# Shaping a nanobody against a bS18 acetyltransferase

The target is the [ribosomal protein bS18]-alanine N-acetyltransferase from Nitrospirota: MKDLTIRQMLPEDVPAALIIERSSFSTPWSETSFLTEVRSASSIALLAEINGIAAGYIIVKTVADECHLYDVAVQETHRRKGIAKALLESVLAIIAPGNVRFFFLEVRASNLSALALYRSFGFYEYARRRSYYDHPVEDAVLMRLDLPGRQAAS

The starting binder is a 125-residue nanobody: QVQLQESGGGLVQAGGSLRLSCAASGGTFNDYVVGWFRQAPGKEREFVAASNWSRGGTYYADSVRGRFTISRDNAKNTVYLEMNSLKPEDTAVYYCAAGRPGAVDFDSDYLYEFWGQGTQVTVSS

Predicted starting complex, target first:
């Protein structure tokens, strides 16, 4: 992908992220929610840009040895171009030197493209939560990636 | 920042019902998982119920499943806990909390970022 950059999302980027959020989800996050996570030391918020124009984002939260996927979206016209993959790769690079050992997410059972993407990173389904989602009602596939974490000598 | 205020606690006879309310200001519940936790004297805080209005459904602790119902009123920016068939062991301070836990860890209080002050529920036999 030519001219793809991934960088930290800043408060001034939130209006552009909201445009993508509102077109991607029926119950979008608010501006306040994005700002809360962008300003949080325990969250990682990344913006993907193509030619300086916002194309996608990822927000994760780290707590103890866990990383949790909070939100990920790619602008409709830029989907299937590896942007979600690049965003997730960047998060993994950021958390790799730390002590995160588990990365959790949930995804609609019908979202076959997201399932395939997560499996390509080594995420595996460890459970399902019946009727977790609504609008429409649908099961969630619960996925986990095991990470080595910080290694001590021996 | 979201601020939460519980109300609706009180004294009730076993088998009775109460409705707790959690009103939010400084933001909306649409973006958060809203959870109810409780803490009885001498016990650790425990999960009761949660609702994810953004991208998910509702969850209940086994001890309250079928008796308690979580719901919301978007116009009032308020989440409710309807408590039916109350038992003396339901006696506790009930806390409303908001955060972003996922389906695997909706009962993990450390993933809830904002907390109310609590409301006392006392169930007499």
């Amino acid at each position: 992908m030519k001219d793809l950059t991934i960088r930290q999302m800043l408060p001034e980027d939130v209006p552009a992220a909201l445009i993508i959020e509102r077109s991607s989800f029926s119950t979008p996050w608010s501006e306040t929610s994005f700002l809360t996570e962008v300003r949080s030391a325990s969250s990682i918020a990344l913006l993907a840009e193509i030619n300086g124009i916002a194309a996608g984002y990822i927000i994760v939260k780290t707590v103890a040895d866990e990383c949790h996927l909070y939100d990920v979206a790619v602008q409709e016209t830029h989907r299937r171009k590896g942007i979600a993959k690049a965003l997730l790769e960047s998060v993994l690079a950021i958390i790799a030197p730390g002590n995160v050992r588990f990365f959790f997410l949930e995804v609609r059972a019908s979202n076959l493209s997201a399932l395939a993407l997560y499996r390509s990173f080594g995420f595996y389904e460890y459970a399902r939560r019946r009727s977790y989602y609504d609008h429409p009602v649908e099961d969630a596939v619960l996925m986990r990636l095991d990470l080595p974490g910080r290694q001590a000598a021996s | 920042q979201v601020q939460l205020q519980e109300s609706g606690g009180g004294l009730v006879q076993a088998g009775g019902s109460l409705r707790l309310s959690c009103a939010a200001s400084g933001g909306t519940f649409n973006d958060y998982v809203v959870g109810w936790f409780r803490q009885a004297p001498g016990k650790e805080r425990e999960f009761v119920a949660a609702s994810n209005w953004s991208r998910g459904g509702t969850y209940y602790a086994d001890s309250v499943r079928g008796r308690f119902t979580i719901s919301r009123d978007n116009a009032k920016n308020t989440v409710y806990l309807e408590m039916n068939s109350l038992k003396p062991e339901d006696t506790a301070v009930y806390y409303c909390a908001a955060g972003r836990p996922g389906a695997v860890d909706f009962d993990s209080d450390y993933l809830y970022e904002f907390w109310g002050q609590g409301t006392q529920v006392t169930v007499s036999s």

The target site spans helices (Glu21, Ser33, Glu37), strands (including Glu66, His68, Tyr70, Phe104 and Arg129) and loops (including Trp29 and Tyr132). Numbering is sequential along each chain, not by an antibody scheme. Every structure and outcome here is computed, not measured.

## Around CDR2 and CDR3

The starting sequence is our initial working design. It has no reliable predicted pose, so its contacts are unknown.

How would you characterise the impact of E113W, in CDR3, on the bound state? It is predicted to be destabilised. Trading an acid for a bulky aromatic leaves the pose uncertain, so contacts offer no explanation.

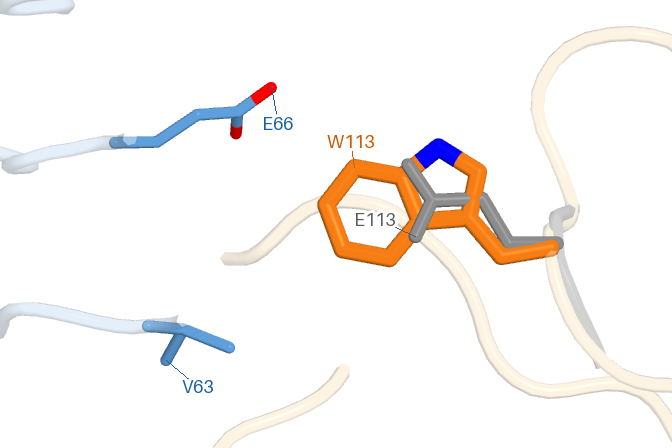
E113W near target Val63 and Glu66, with the old binder overlaid on the new pose (old side chain gray, new orange, target blue). The close-ups each come from a single predicted structure, whose polar contacts are dashed; the description keeps to bonds found in a majority of the models.

Would Y110N, which replaces a CDR3 ring with a small amide, make a stronger or a weaker candidate? Weaker, the prediction suggests. Again there is no dependable pose to interpret.

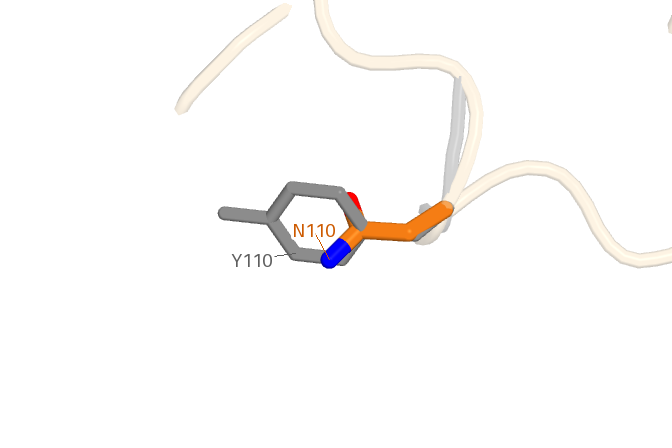
Y110N, with the old binder overlaid on the new pose and no target residue near enough to draw.

Does Y59R, in CDR2, weaken or strengthen the binder's grip? It is predicted to weaken it. A positive charge replaces the ring, and the placement stays unresolved.

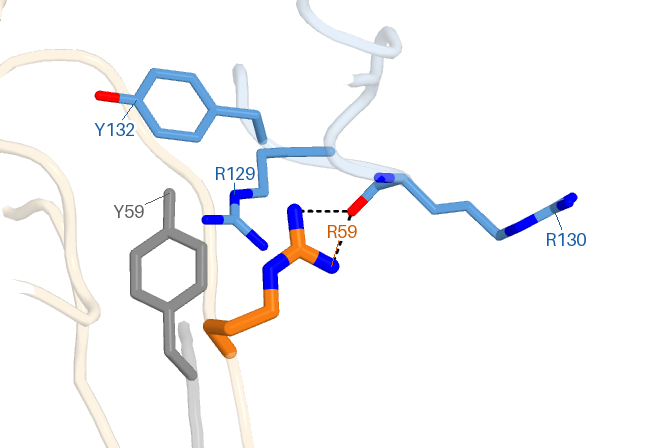
Y59R with target Arg129, Arg130 and Tyr132.

What does G57I, also in CDR2, do to the bound state? The model has it destabilised. Isoleucine restricts a backbone more than glycine does, but without a settled pose the cause is unknown.

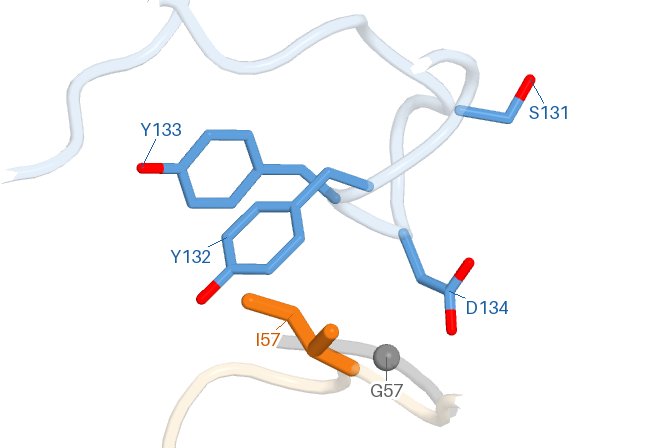
G57I with target Ser131, Tyr132, Tyr133 and Asp134.

Is A103R, which puts a long, charged side chain into CDR3, a stronger or a weaker candidate? Weaker, by prediction, and still without trustworthy contacts.

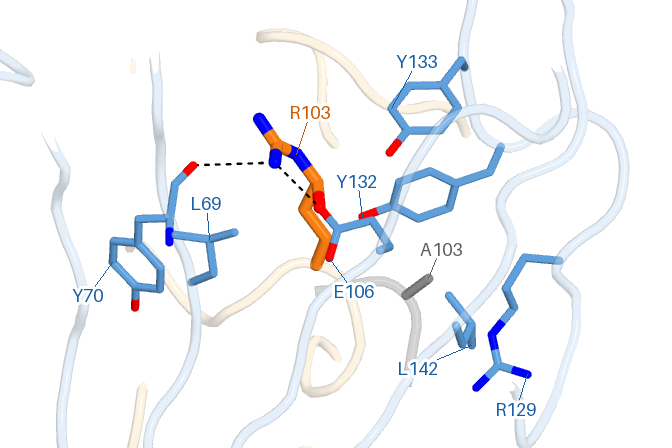
A103R amid target residues including Tyr70, Glu106 and Arg129.

Does G56F, adding a ring to CDR2, loosen or tighten the grip? It is expected to loosen it. The binder remains poorly placed.

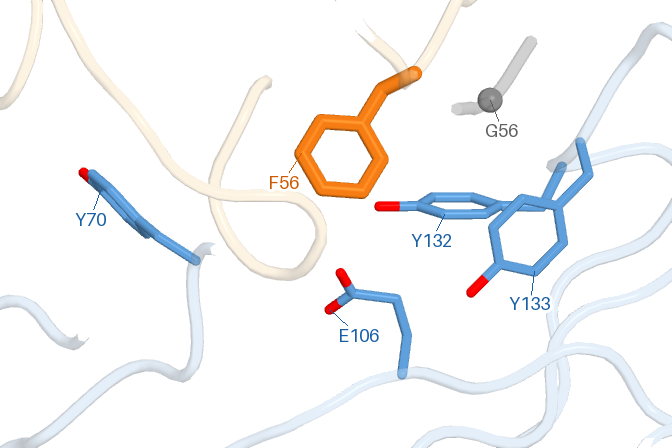
G56F with target Tyr70, Glu106, Tyr132 and Tyr133.

How does G102Y, in CDR3, affect the bound state? The computed state is essentially unaltered, and the pose is still uncertain. None of the mutations so far is kept.

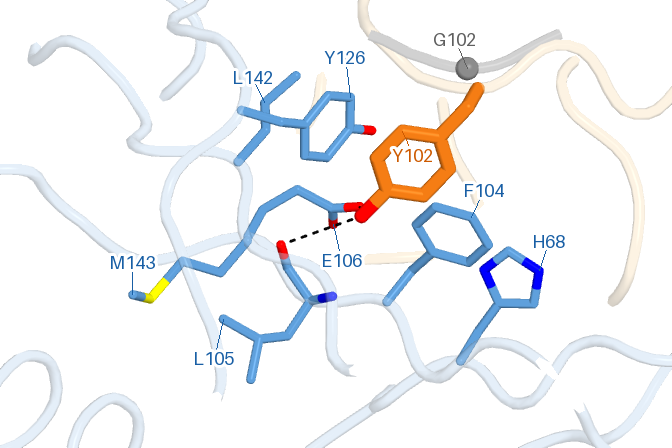
G102Y near target His68, Phe104 and Glu106, with the old binder overlaid on the new pose.

## CDR3 and the target's strands

Would R100P, replacing a flexible CDR3 arginine whose contacts are unknown, give a stronger or a weaker candidate? Stronger, the model suggests. A credible pose emerges, with Pro100 resting against target Tyr70. Proline probably restrains the loop while offering the aromatic ring a compact, nonpolar partner. R100P enters the working design.

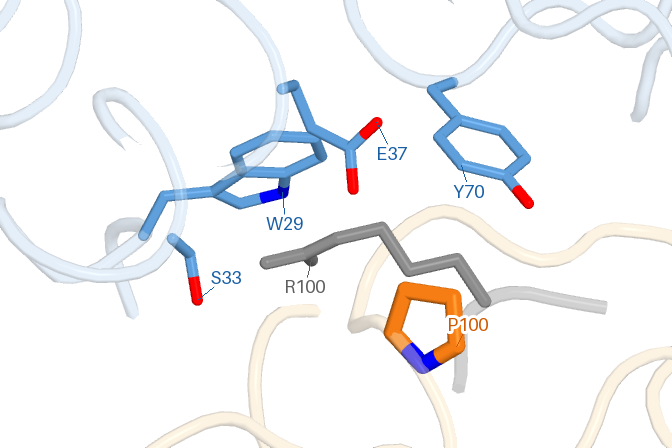
R100P with target Trp29, Ser33, Glu37 and Tyr70.

Binder Asp105, in CDR3, lies against target His68 and close to the like charge of Glu66. Does D105L weaken or strengthen the grip? It strengthens the predicted grip greatly. The leucine keeps the His68 contact and adds target Phe104, while binder Tyr110 gains packing against Glu66. Removing the repulsion and covering a hydrophobic ring both plausibly help. The working design now carries R100P+D105L.

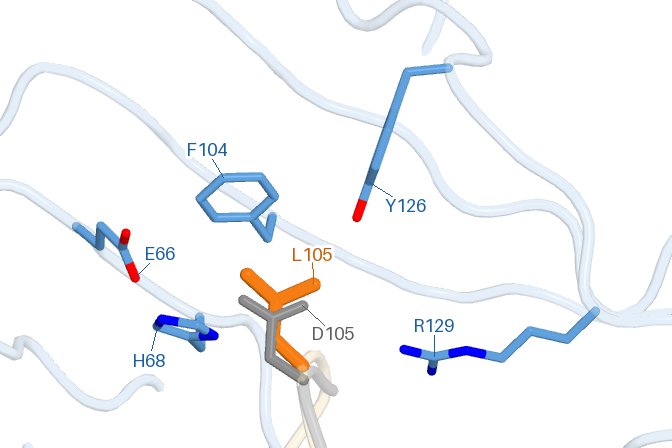
D105L with target Glu66, His68, Phe104, Tyr126 and Arg129.

Binder Pro100 sits against target Tyr70. How would you characterise the impact of P100Y? The bound state is predicted to be strongly destabilised. The tyrosine touches target Glu37 and Tyr70, hydrogen-bonds to Ser33 and makes a backbone hydrogen bond to Tyr70, yet binder Pro101 loses its packing on Ser33. The loop shape that proline sets seems to matter more than the extra contacts, so Pro100 stays.

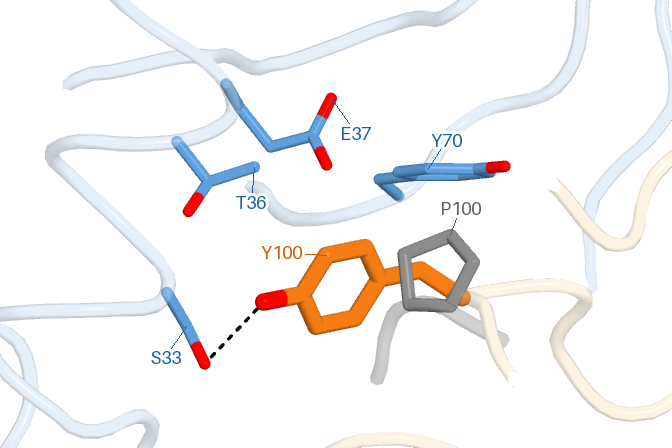
P100Y with target Ser33, Thr36, Glu37 and Tyr70.

Its CDR3 neighbour Pro101 nestles against target Trp29 and Ser33. Would P101A be a stronger or a weaker candidate? Much weaker, by prediction. Alanine only grazes Ser33. Binder Asp31 and Arg55 pick up contacts with target Thr32 and Trp29 respectively, but Asp31 loses its hydrogen bond to the Ser30 backbone. The proline likely supplies both rigidity and a good surface for the tryptophan, and it is retained.

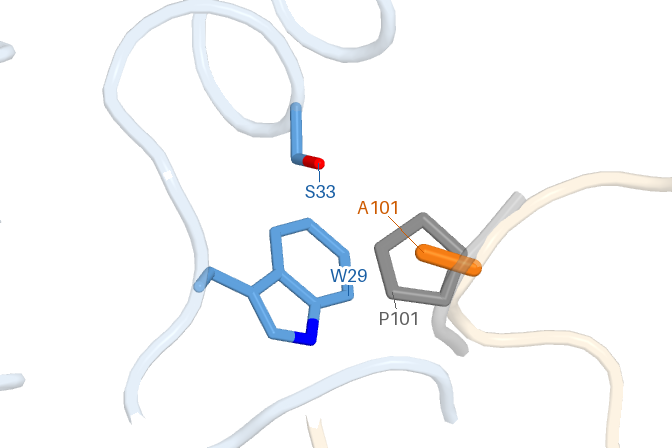
P101A with target Trp29 and Ser33.

Binder Tyr110 contacts target Val63 and Glu66 and hydrogen-bonds to the latter. Does Y110I weaken or strengthen the grip? The model says it weakens it. Isoleucine keeps only Val63, while binder Glu113 gains a salt bridge with target Lys61 but also nears the like charge of Glu37. Tyrosine stays, apparently because it offers both a ring and a hydroxyl, a combination the earlier asparagine also lacks.

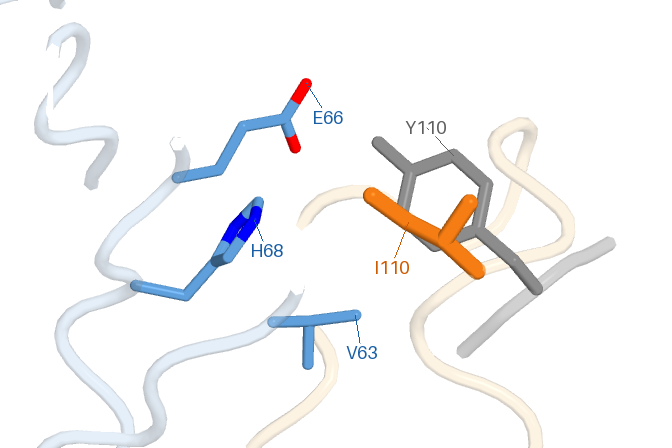
Y110I with target Val63, Glu66 and His68.

Binder Gly102 just brushes target Trp29, Leu69 and Tyr70. What does G102R do to the bound state? It is sharply destabilised in the prediction. Arginine reaches Tyr70, and binder Glu113 again pairs with Lys61 while approaching Glu37. However, binder Pro101 loses its packing on Ser33, and binder Val104 loses its backbone hydrogen bond to target Arg129. The long side chain seems to displace the loop, and glycine is kept.

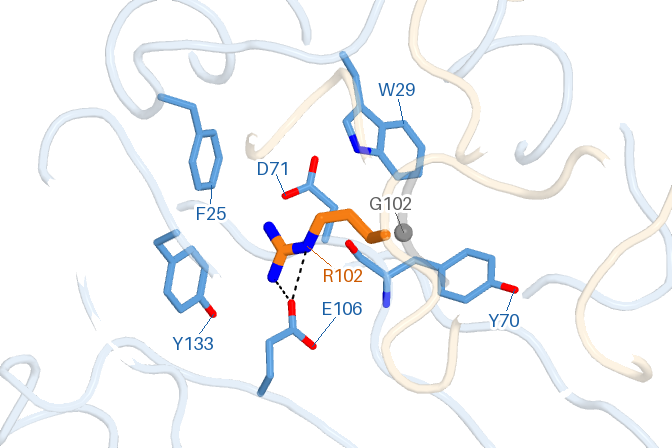
G102R amid target residues including Trp29, Tyr70, Asp71 and Glu106.

Would G102L, an uncharged replacement for that same lightly touching glycine, be a stronger or a weaker candidate? Far weaker, the computation suggests. Leucine lies against target Trp29 and Tyr70, but the backbone bond from binder Val104 to Arg129 disappears again. In this pose the loop probably needs glycine's small size or backbone freedom. The neutral G102Y result comes from a design with no settled pose to disturb. Gly102 remains.

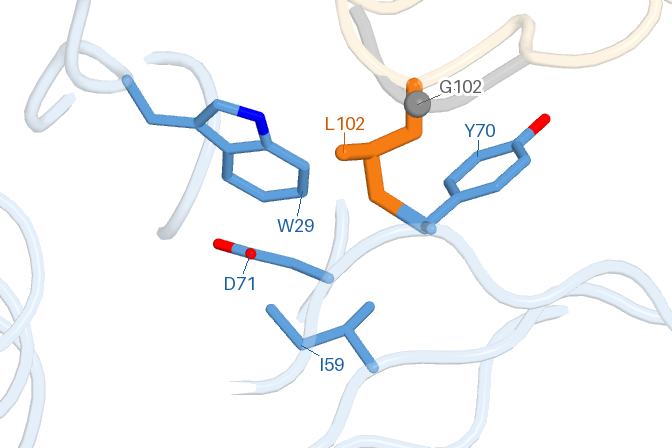
G102L with target Trp29, Ile59, Tyr70 and Asp71.

## CDR2 and the Tyr132 loop

Binder Asn52 both touches and hydrogen-bonds to target Tyr132. Does N52W loosen or tighten the grip? It is predicted to loosen it greatly. Tryptophan still contacts Tyr132 but loses the hydrogen bond, and binder Glu113 again sits near both Lys61 and Glu37 of the target. A small polar group seems to suit this spot better than a large ring, so Asn52 stays.

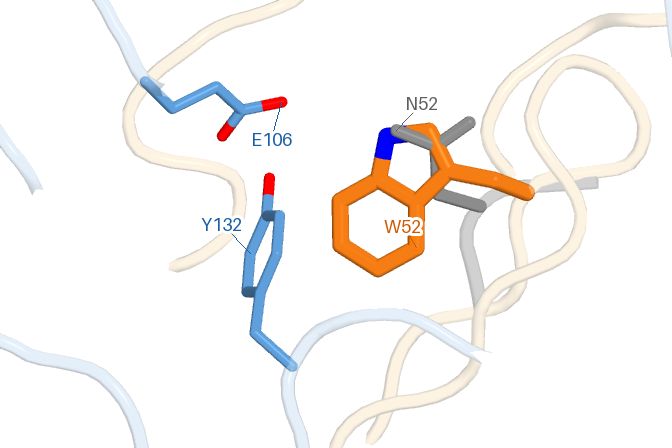
N52W with target Glu106 and Tyr132.

Binder Tyr59 leans on target Arg129 and Tyr132. How would you characterise the impact of Y59T? The modelled bound state is destabilised. Threonine hardly reaches Arg129 and loses Tyr132. A broad aromatic face probably suits both partners, which also fits the earlier setback with arginine here. Tyr59 is kept.

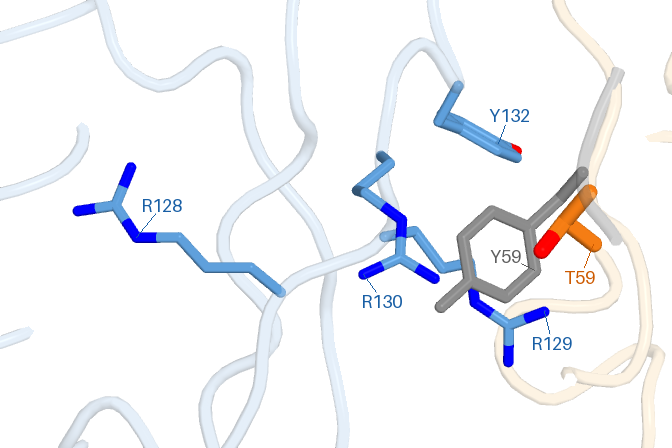
Y59T with target Arg128, Arg129, Arg130 and Tyr132.

## What this target wants

The best design is R100P+D105L, predicted to bind far better than the start, with an interface modelled at moderate confidence: QVQLQESGGGLVQAGGSLRLSCAASGGTFNDYVVGWFRQAPGKEREFVAASNWSRGGTYYADSVRGRFTISRDNAKNTVYLEMNSLKPEDTAVYYCAAGPPGAVLFDSDYLYEFWGQGTQVTVSS

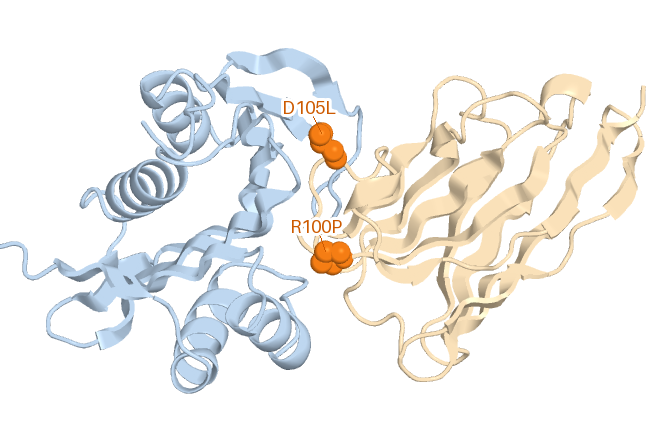
The final complex, with the target pale blue, the binder pale orange and the mutated side chains as orange spheres.

In CDR3, the predictions favor compact, rigid prolines at 100 and 101, against target Tyr70 and Trp29, followed by glycine at 102. They favor a hydrophobic leucine at 105, facing target His68 and Phe104, and a tyrosine at 110 that can both pack and hydrogen-bond with Glu66. In CDR2, they favor a small polar asparagine at 52 and an aromatic at 59, both meeting target Tyr132.

Other modelled contacts are untested by mutation. Binder Asp31 hydrogen-bonds to target Ser30 and Ser33, Arg55 forms salt bridges with Glu21 and Asp71, and Asp107 forms one with Arg129. Binder Val104, Phe106 and Leu111 add hydrophobic packing.

The predictions argue against an acid at 105 beside target Glu66, bulk at 52, 100 or 102, and smaller side chains at 59, 101 or 110. Above all, they favor preserving the fit of CDR3 over adding contacts that disturb it.